# Side-chain preferences of an antibody Fv against a DUF3389 protein

The site on this gammaproteobacterial DUF3389 domain-containing protein posed a mixed chemical problem. Glutamates flanked a loop phenylalanine, with nonpolar strand residues and the end of a helix nearby, so a binder had to cover hydrophobic surface without depriving carboxylates of polar partners. All structures and changes in binding were computed, and none was measured.

Target sequence: MVLDFSQGKLIATEFEVQIRLSVANVVLQASAEDVSLRLDPPMIIANGGSVRWSMKLDNSDQLQSLQALLGIDYL

Starting Fv: VH: QVQLQESGPGLVKPSQTLSLTCSFSGFSATDDDMVVGWIRQPSGKGLEWLAYIYFFDFKYYNPSLKSRLTISKDTSKNQVSLKITSVTAADTAVYFCARLEQRRFDYWGQGTLVTVSS VL: DIQMTQSTSSLSASVGDRVTITCRASQRIKKYLAWYQQKPGKAVKLLIYYASSLHSGVPSRFSGSGSGTDYTLTISSLQQEDFATYFCQQGLTASTTFGQGTKLEIK

The two are predicted to dock like this:
Amino acid sequence: MVLDFSQGKLIATEFEVQIRLSVANVVLQASAEDVSLRLDPPMIIANGGSVRWSMKLDNSDQLQSLQALLGIDYL
Amino acid sequence: QVQLQESGPGLVKPSQTLSLTCSFSGFSATDDDMVVGWIRQPSGKGLEWLAYIYFFDFKYYNPSLKSRLTISKDTSKNQVSLKITSVTAADTAVYFCARLEQRRFDYWGQGTLVTVSS
Amino acid sequence: DIQMTQSTSSLSASVGDRVTITCRASQRIKKYLAWYQQKPGKAVKLLIYYASSLHSGVPSRFSGSGSGTDYTLTISSLQQEDFATYFCQQGLTASTTFGQGTKLEIK
Repeated sequence: MVLDFSQGKLIATEFEVQIRLSVANVVLQASAEDVSLRLDPPMIIANGGSVRWSMKLDNSDQLQSLQALLGIDYL
Repeated sequence: QVQLQESGPGLVKPSQTLSLTCSFSGFSATDDDMVVGWIRQPSGKGLEWLAYIYFFDFKYYNPSLKSRLTISKDTSKNQVSLKITSVTAADTAVYFCARLEQRRFDYWGQGTLVTVSS
Repeated sequence: DIQMTQSTSSLSASVGDRVTITCRASQRIKKYLAWYQQKPGKAVKLLIYYASSLHSGVPSRFSGSGSGTDYTLTISSLQQEDFATYFCQQGLTASTTFGQGTKLEIK
């Protein structure tokens, strides 16, 4: 999936998530197995890779689309 | 109905580049959830995955073959292509293209035989 | 790489038999397991995905089960058209892998 949101662009496959932030040319990446999702507030949390990070999405609908692709439960 | 069809050279000499084309219908190369991959099968043997390409040009390659593989798409023609460089007899197989849907291949082409021989 | 093992390379059975084909993964695959049917000269067909979900248009005599590393495909009453080769596939990782196949032959 490709998703435009207020902070940049989210690109995801069944196997990984990548966020390209528009402001600083920052690229965040995580394997799907290291991703946790929180619905409220709508958060992506990556833990288990070389770098731990989290990112807030604009709304819960955006997060639900990502949840459907990854097939994982919310926190 | 979803259909995929492979097209290839039939015979390729060792050390040359093998080029394959997958033409598909019933879905578009511009669809947000479209993923097409390549799988091969040597005669009487198992299936080996080669590569996927997503409609947004995101790609995965089999790590054991990655240096020899190039996957690409032509969205205007609804086609996906695969190149394999420096072929040997070990590359002789039936080559399939298939659509990936949520971690499984839901539709396959009939396959095309490629023989690498002097 | 995750290795997928189908311990039986060929299996003989008669029309009407109940047949079970097994598949073992070298590590846990979280039910990201699919089953395929292959007949000579024909496109490969998806039968089962997510270990137990039946793909659209597949007869209800086909079923899948399993979790962790051990998975099975069951054909409850074998039909003439079911004589084919069956492959399992793990979809947990991008580097997807297949079992070697189990050929189901007429007895």

The prefixes H: and L: mark the binder's heavy and light chains, and target residues have no prefix. Numbering is sequential along each chain and follows no antibody scheme. Each mutant was compared with the parent sequence, the best design up to that point, and its mutations were carried forward only where stated.

In the starting model, CDR-H2 supplied four aromatic contact residues: H:Y54, H:F56, H:F58 and H:Y60. H:R103 in CDR-H3 met E14 and F15, and L:A94 in CDR-L3 rested against F15.

## 1. H:F58L and H:R103G

According to the structural model, H:F58L with H:R103G greatly decreased binding. H:F58 had covered I11 and T13, while H:R103 had lain along E14 and F15 and hydrogen-bonded to the E14 backbone. The mutant could not be placed reliably. Glycine offers neither that side-chain bond nor that packing, although either mutation could have contributed.

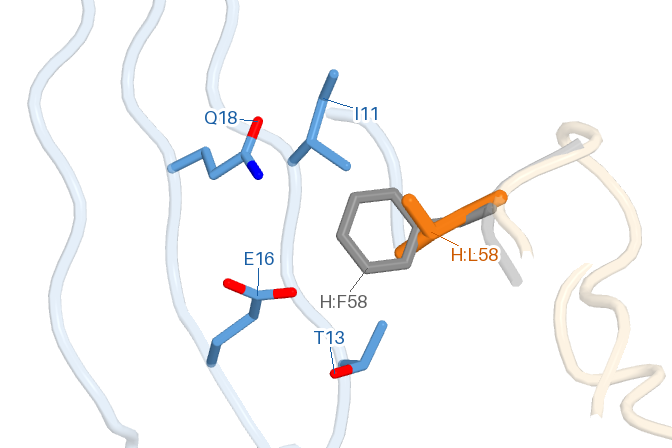
H:F58L is shown near I11, T13, E16 and Q18, with the old side chain gray, the new one orange and target residues blue. These views use one predicted model apiece and draw its polar contacts as dashes; the text follows the consensus of the predictions, so the two can differ.

## 2. H:F56Y and L:G91K

In the prediction, H:F56Y with L:G91K seemed to diminish affinity sharply. H:F56 had sat against M1, V2 and I11, and L:G91 in CDR-L3 had grazed F15. No dependable complex emerged, perhaps because a hydroxyl or a charge was costly beside these nonpolar groups.

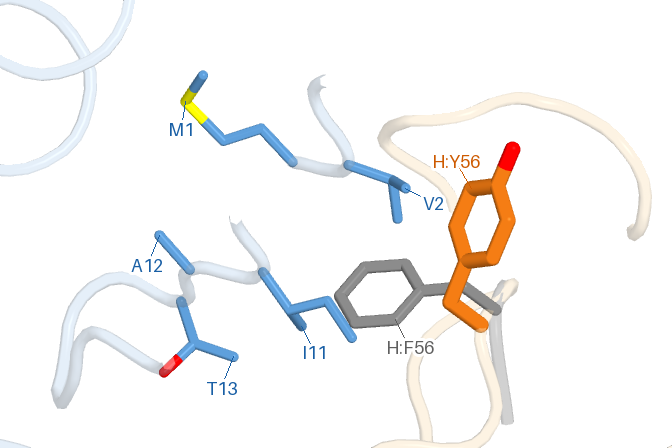
H:F56Y is overlaid on the parent pose beside M1, V2, I11 and T13.

## 3. H:R103V and L:A94V

H:R103V with L:A94V weakened predicted binding. Both valines kept contact with F15, and H:V103 also met E14, but the hydrogen bond to the E14 backbone disappeared. Nonpolar contact alone may have been an incomplete substitute for arginine.

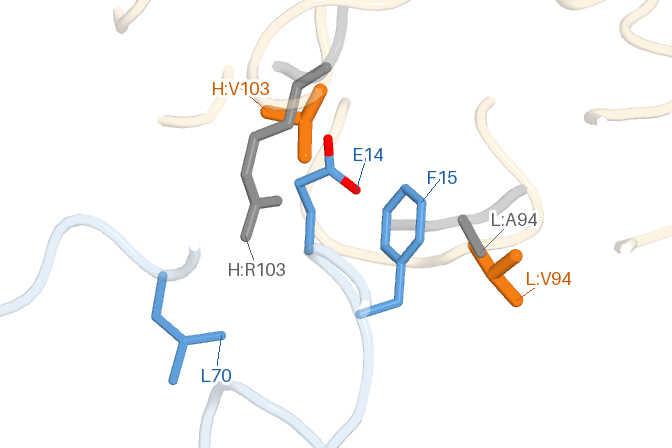
H:R103V and L:A94V are shown with E14, F15 and L70.

## 4. H:F58W and H:R103L

The computed effect of H:F58W with H:R103L was a much lower affinity. The binding geometry was uncertain. Leucine could not donate the arginine's hydrogen bond to E14, and the larger indole may also have fitted poorly over I11 and T13.

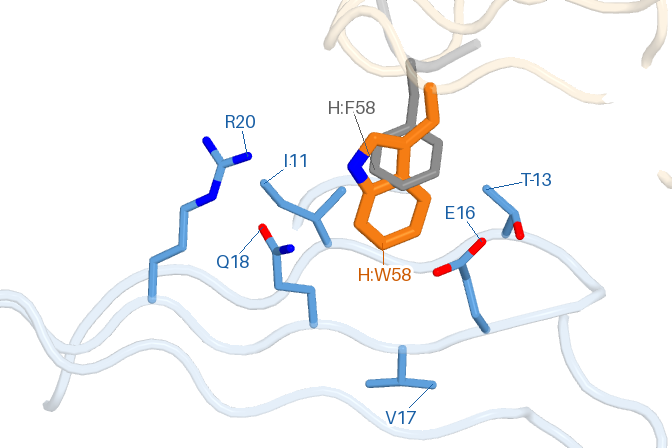
H:F58W is shown near I11, T13, E16, Q18 and R20.

## 5. H:F56L and L:G91A

The binder was modified through H:F56L and L:G91A, and its predicted affinity fell. The model settled on no trustworthy arrangement. Leucine may have covered M1, V2 and I11 less well than a flat ring, but its effect was inseparable from that of the methyl added near F15.

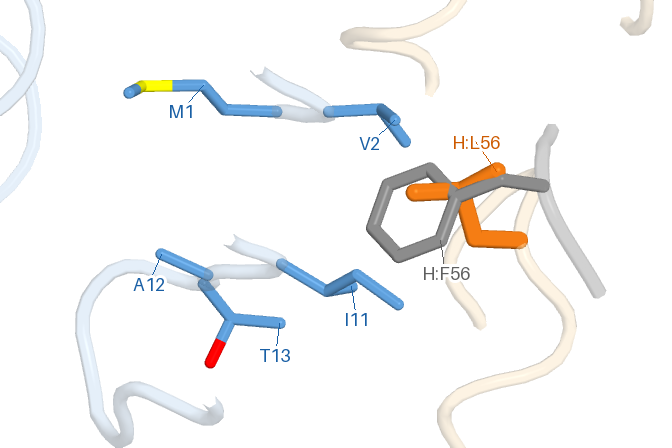
H:F56L is shown beside M1, V2, I11 and T13.

## 6. H:Y54A and L:L92I

According to the model, H:Y54A with L:L92I decreased binding. Alanine lost the tyrosine's hydrogen bond to E14 and most of its contact with T13, while L:I92 in CDR-L3 lost a faint contact with F15. Packing also lapsed between H:F56 and M1, H:Y60 and T13, and H:R103 and E14. New hydrogen bonds involving backbone groups linked H:D32 to M1, H:Q102 to E14 and H:R103 to L70, but apparently did not compensate.

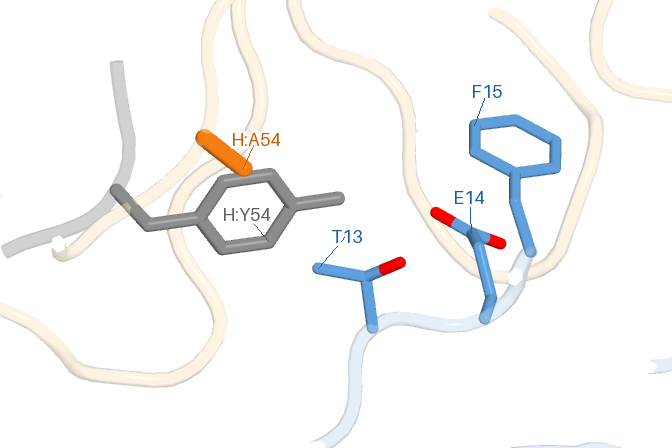
H:Y54A is shown with T13, E14 and F15.

## 7. H:Y54H and H:R103H

H:Y54H with H:R103H appeared to diminish modelled affinity severely. Both original residues had hydrogen-bonded to E14. The shorter histidines may have failed to reach it, though the mutant's position was too uncertain to tell.

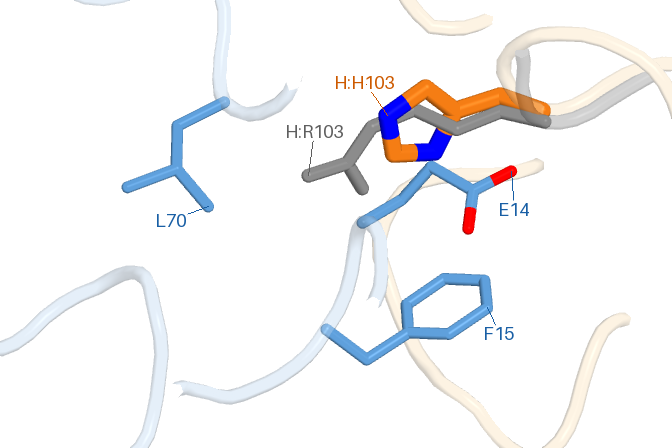
H:R103H is overlaid on the parent pose beside E14, F15 and L70.

## 8. L:G91M and L:L92M

L:G91M with L:L92M left predicted binding essentially unchanged. L:M91 pressed against F15, which glycine had only brushed, and L:M92 remained marginal. Meanwhile H:Y60 lost its packing against F15 and E16, suggesting that one contact had been traded for another. The parent sequence was retained.

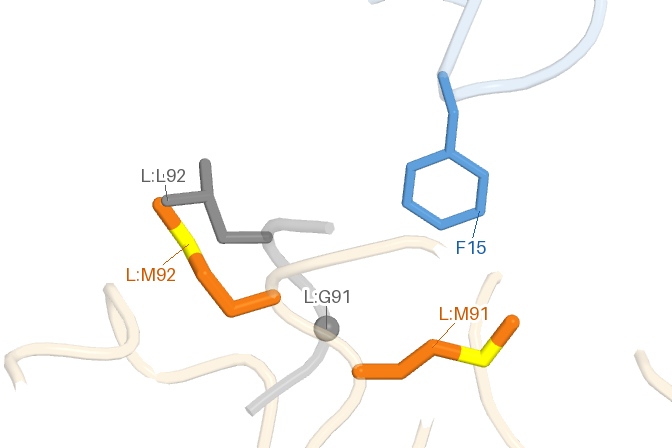
L:G91M and L:L92M are shown with F15.

## 9. H:Y60N and L:Y32L

The effect of H:Y60N with L:Y32L was to lower computed affinity steeply. H:Y60 had hydrogen-bonded to T13 and E16 while lying against both and F15, whereas L:Y32 in CDR-L1 had merely skimmed L70. No reliable pose was obtained. Loss of the more engaged H:Y60 was the likelier cause, since asparagine lacks its ring and reach.

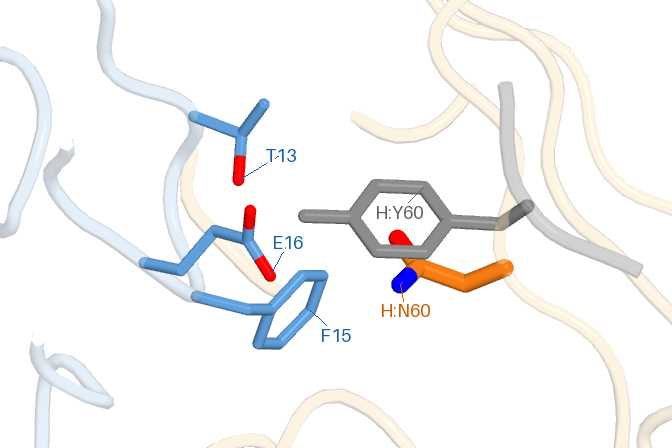
H:Y60N is shown with T13, F15 and E16.

## 10. H:Y52P and L:T93S

With H:Y52P and L:T93S introduced, expected affinity fell a long way. Both original residues had only glancing contact with F15, and the mutant could not be positioned with confidence, so contacts did not explain the result. Proline may have distorted the CDR-H2 backbone.

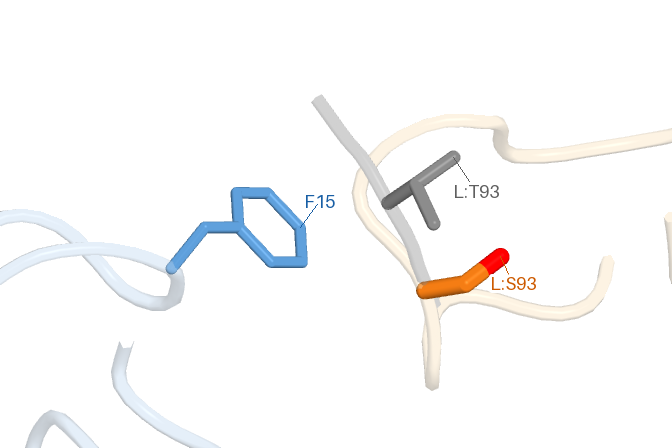
L:T93S is shown beside F15.

## 11. H:F56R and L:A94L

According to the structural model, H:F56R with L:A94L decreased binding. H:R56 kept contact with I11 but gave up M1 and V2, and its positive charge lay near that of R20, probably an unfavorable pairing. L:L94 still met F15, while H:R103 left F15 and gained a hydrogen bond to the L70 backbone.

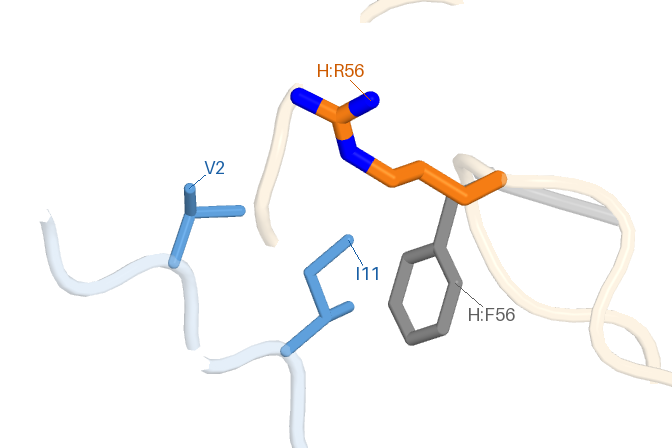
H:F56R is shown near V2 and I11, with the parent binder overlaid on the mutant pose.

## 12. H:Q102R and L:Y32F

H:Q102R with L:Y32F seemed to enhance affinity in the prediction. In CDR-H3, H:Q102 had scarcely reached E14 and A68, whereas H:R102 rested on A68 and hydrogen-bonded to E14 through its own backbone. L:F32 exchanged the tyrosine's faint L70 contact for packing against G71, and H:R103 gained a bond to the L70 backbone. Together the mutations apparently seated the binder more closely at the helix end. Both entered the parent sequence.

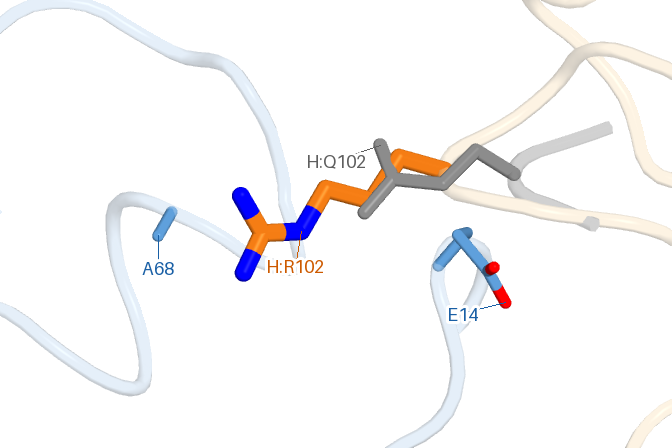
H:Q102R is shown with E14 and A68.

## 13. H:R103S and L:F32Y

H:R103S with the reversion L:F32Y greatly weakened predicted binding. Arginine's packing against E14 and its bonds to the E14 and L70 backbones gave way to a bond from the serine's backbone to E14. L:Y32 lost G71, and H:R102 lost its E14 bond. The bridge between the target's loop and helix thus appeared to matter.

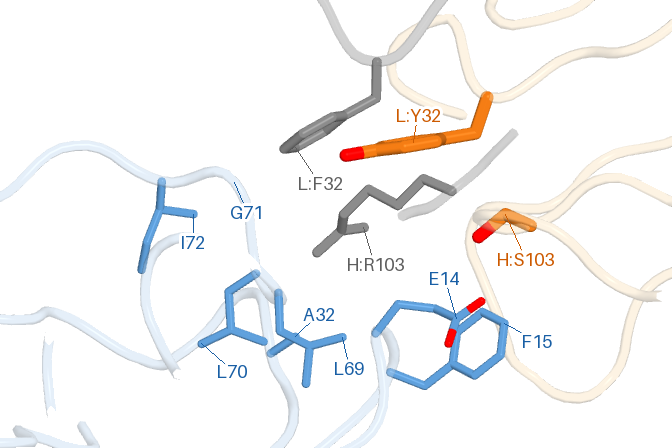
H:R103S and L:F32Y are shown near E14, F15, L70 and G71.

## 14. H:R102Y and L:A94P

The modelled consequence of H:R102Y with L:A94P was lower affinity. H:Y102 kept its main-chain bond to E14 but lay against L69 instead of A68, and L:P94 still met F15. These similar contacts left the cause unclear; the lost charge and proline's constraint on CDR-L3 were both candidates.

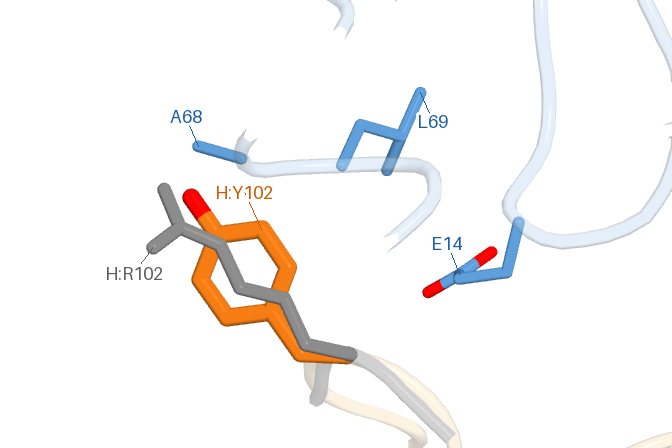
H:R102Y is shown with E14, A68 and L69.

## 15. H:F55Y and H:F58K

CDR-H2 was modified through H:F55Y and H:F58K, and predicted affinity rose. H:F55 had made no consistent contact, but tyrosine, with its added hydroxyl, hydrogen-bonded to the V2 backbone. H:F58, which lay against T13 and E16 in this parent, became a lysine salt-bridged to E16. Each mutation thus supplied a plausible partner for a polar target group. H:Y52 also closed on F15, and L:L92 on E33. Both mutations were carried forward.

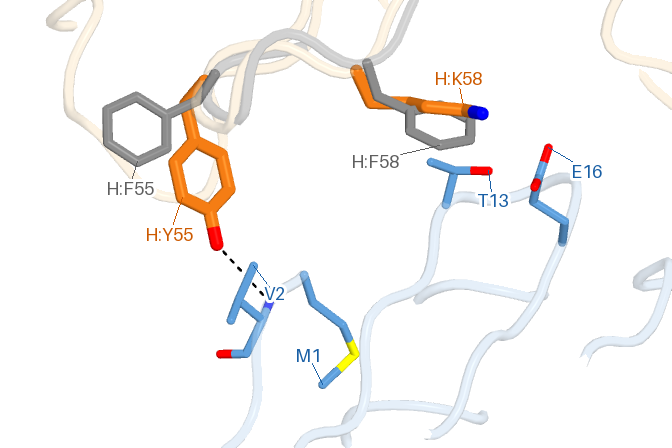
H:F58K and H:F55Y are shown with M1, V2, T13 and E16.

## 16. H:Y52T and H:L100F

According to the model, H:Y52T with H:L100F increased binding. Threonine gave up the tyrosine's contact with F15, while H:F100 in CDR-H3 covered both E14 and F15, where leucine had met only F15. Removing one ring may have made room for the other. H:F56 and H:K58 gained contact with T13, although H:R102 lost a bond to the A68 backbone and L:L92 its packing against E33. This mutant became the parent sequence.

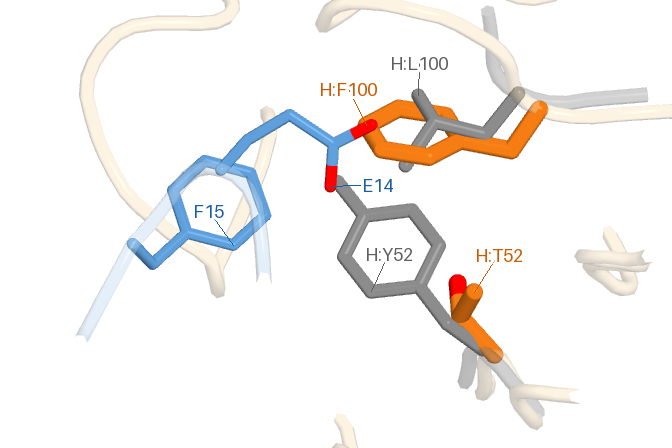
H:L100F and H:Y52T are shown with E14 and F15.

## 17. H:Y60K and L:L92M

H:Y60K with L:L92M seemed to diminish computed affinity drastically. Lysine formed a salt bridge with E16 but lost the tyrosine's bond to T13 and its packing across T13, F15 and E16. H:F56 and H:K58 also lost T13. L:M92 stayed peripheral and had been tolerated in mutant 8, which pointed to the missing tyrosine as the probable cause.

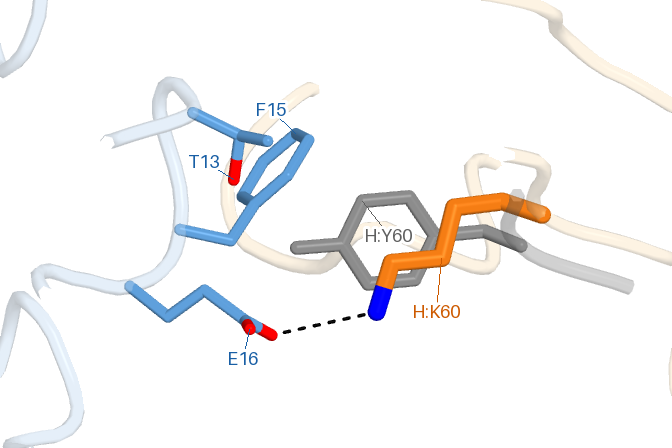
H:Y60K is shown with T13, F15 and E16.

## The resulting design and the target's preferences

Mutant 16 was the best overall, carrying H:Y52T, H:F55Y, H:F58K, H:L100F, H:Q102R and L:Y32F. Its interface was modelled with confidence, and its predicted binding was far stronger than that of the starting Fv.

Final Fv: VH: QVQLQESGPGLVKPSQTLSLTCSFSGFSATDDDMVVGWIRQPSGKGLEWLATIYYFDKKYYNPSLKSRLTISKDTSKNQVSLKITSVTAADTAVYFCARFERRRFDYWGQGTLVTVSS VL: DIQMTQSTSSLSASVGDRVTITCRASQRIKKFLAWYQQKPGKAVKLLIYYASSLHSGVPSRFSGSGSGTDYTLTISSLQQEDFATYFCQQGLTASTTFGQGTKLEIK

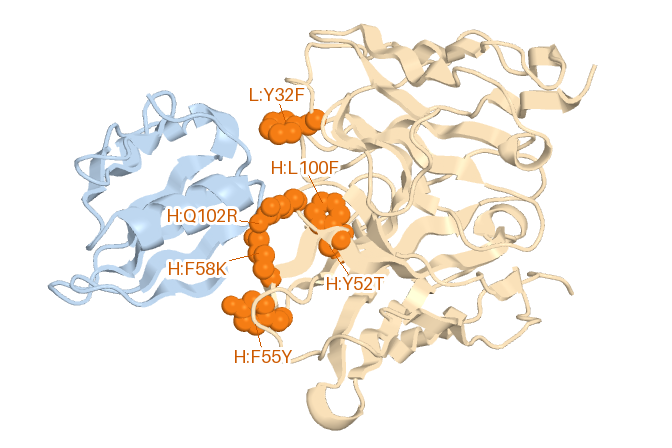
The whole final complex is shown with the target pale blue, the binder pale orange and side chains that differ from the start as orange spheres.

Because mutations came in pairs, preferences at single positions remained inferences. The predictions favored aromatic coverage of T13 through E16, with hydrogen-bonding tyrosines at H:54 and H:60, and phenylalanine at H:100 accompanied by threonine at H:52. They also favored phenylalanine at H:56 over M1, V2 and I11, and a small alanine at L:94 beside F15.

Around this core, the preferred residues were tyrosine at H:55 for the V2 backbone, lysine at H:58 for E16, arginines at H:102 and H:103 linking E14 to the helix, and phenylalanine at L:32 against G71. Every mutant that replaced H:Y54, H:F56, H:Y60, H:R103 or L:A94 had weaker predicted binding, as did the one with proline at H:52. Despite the site's glutamates, the predictions favored positive charge only selectively, and disfavored it where it approached R20 or displaced a tyrosine that both packed and hydrogen-bonded.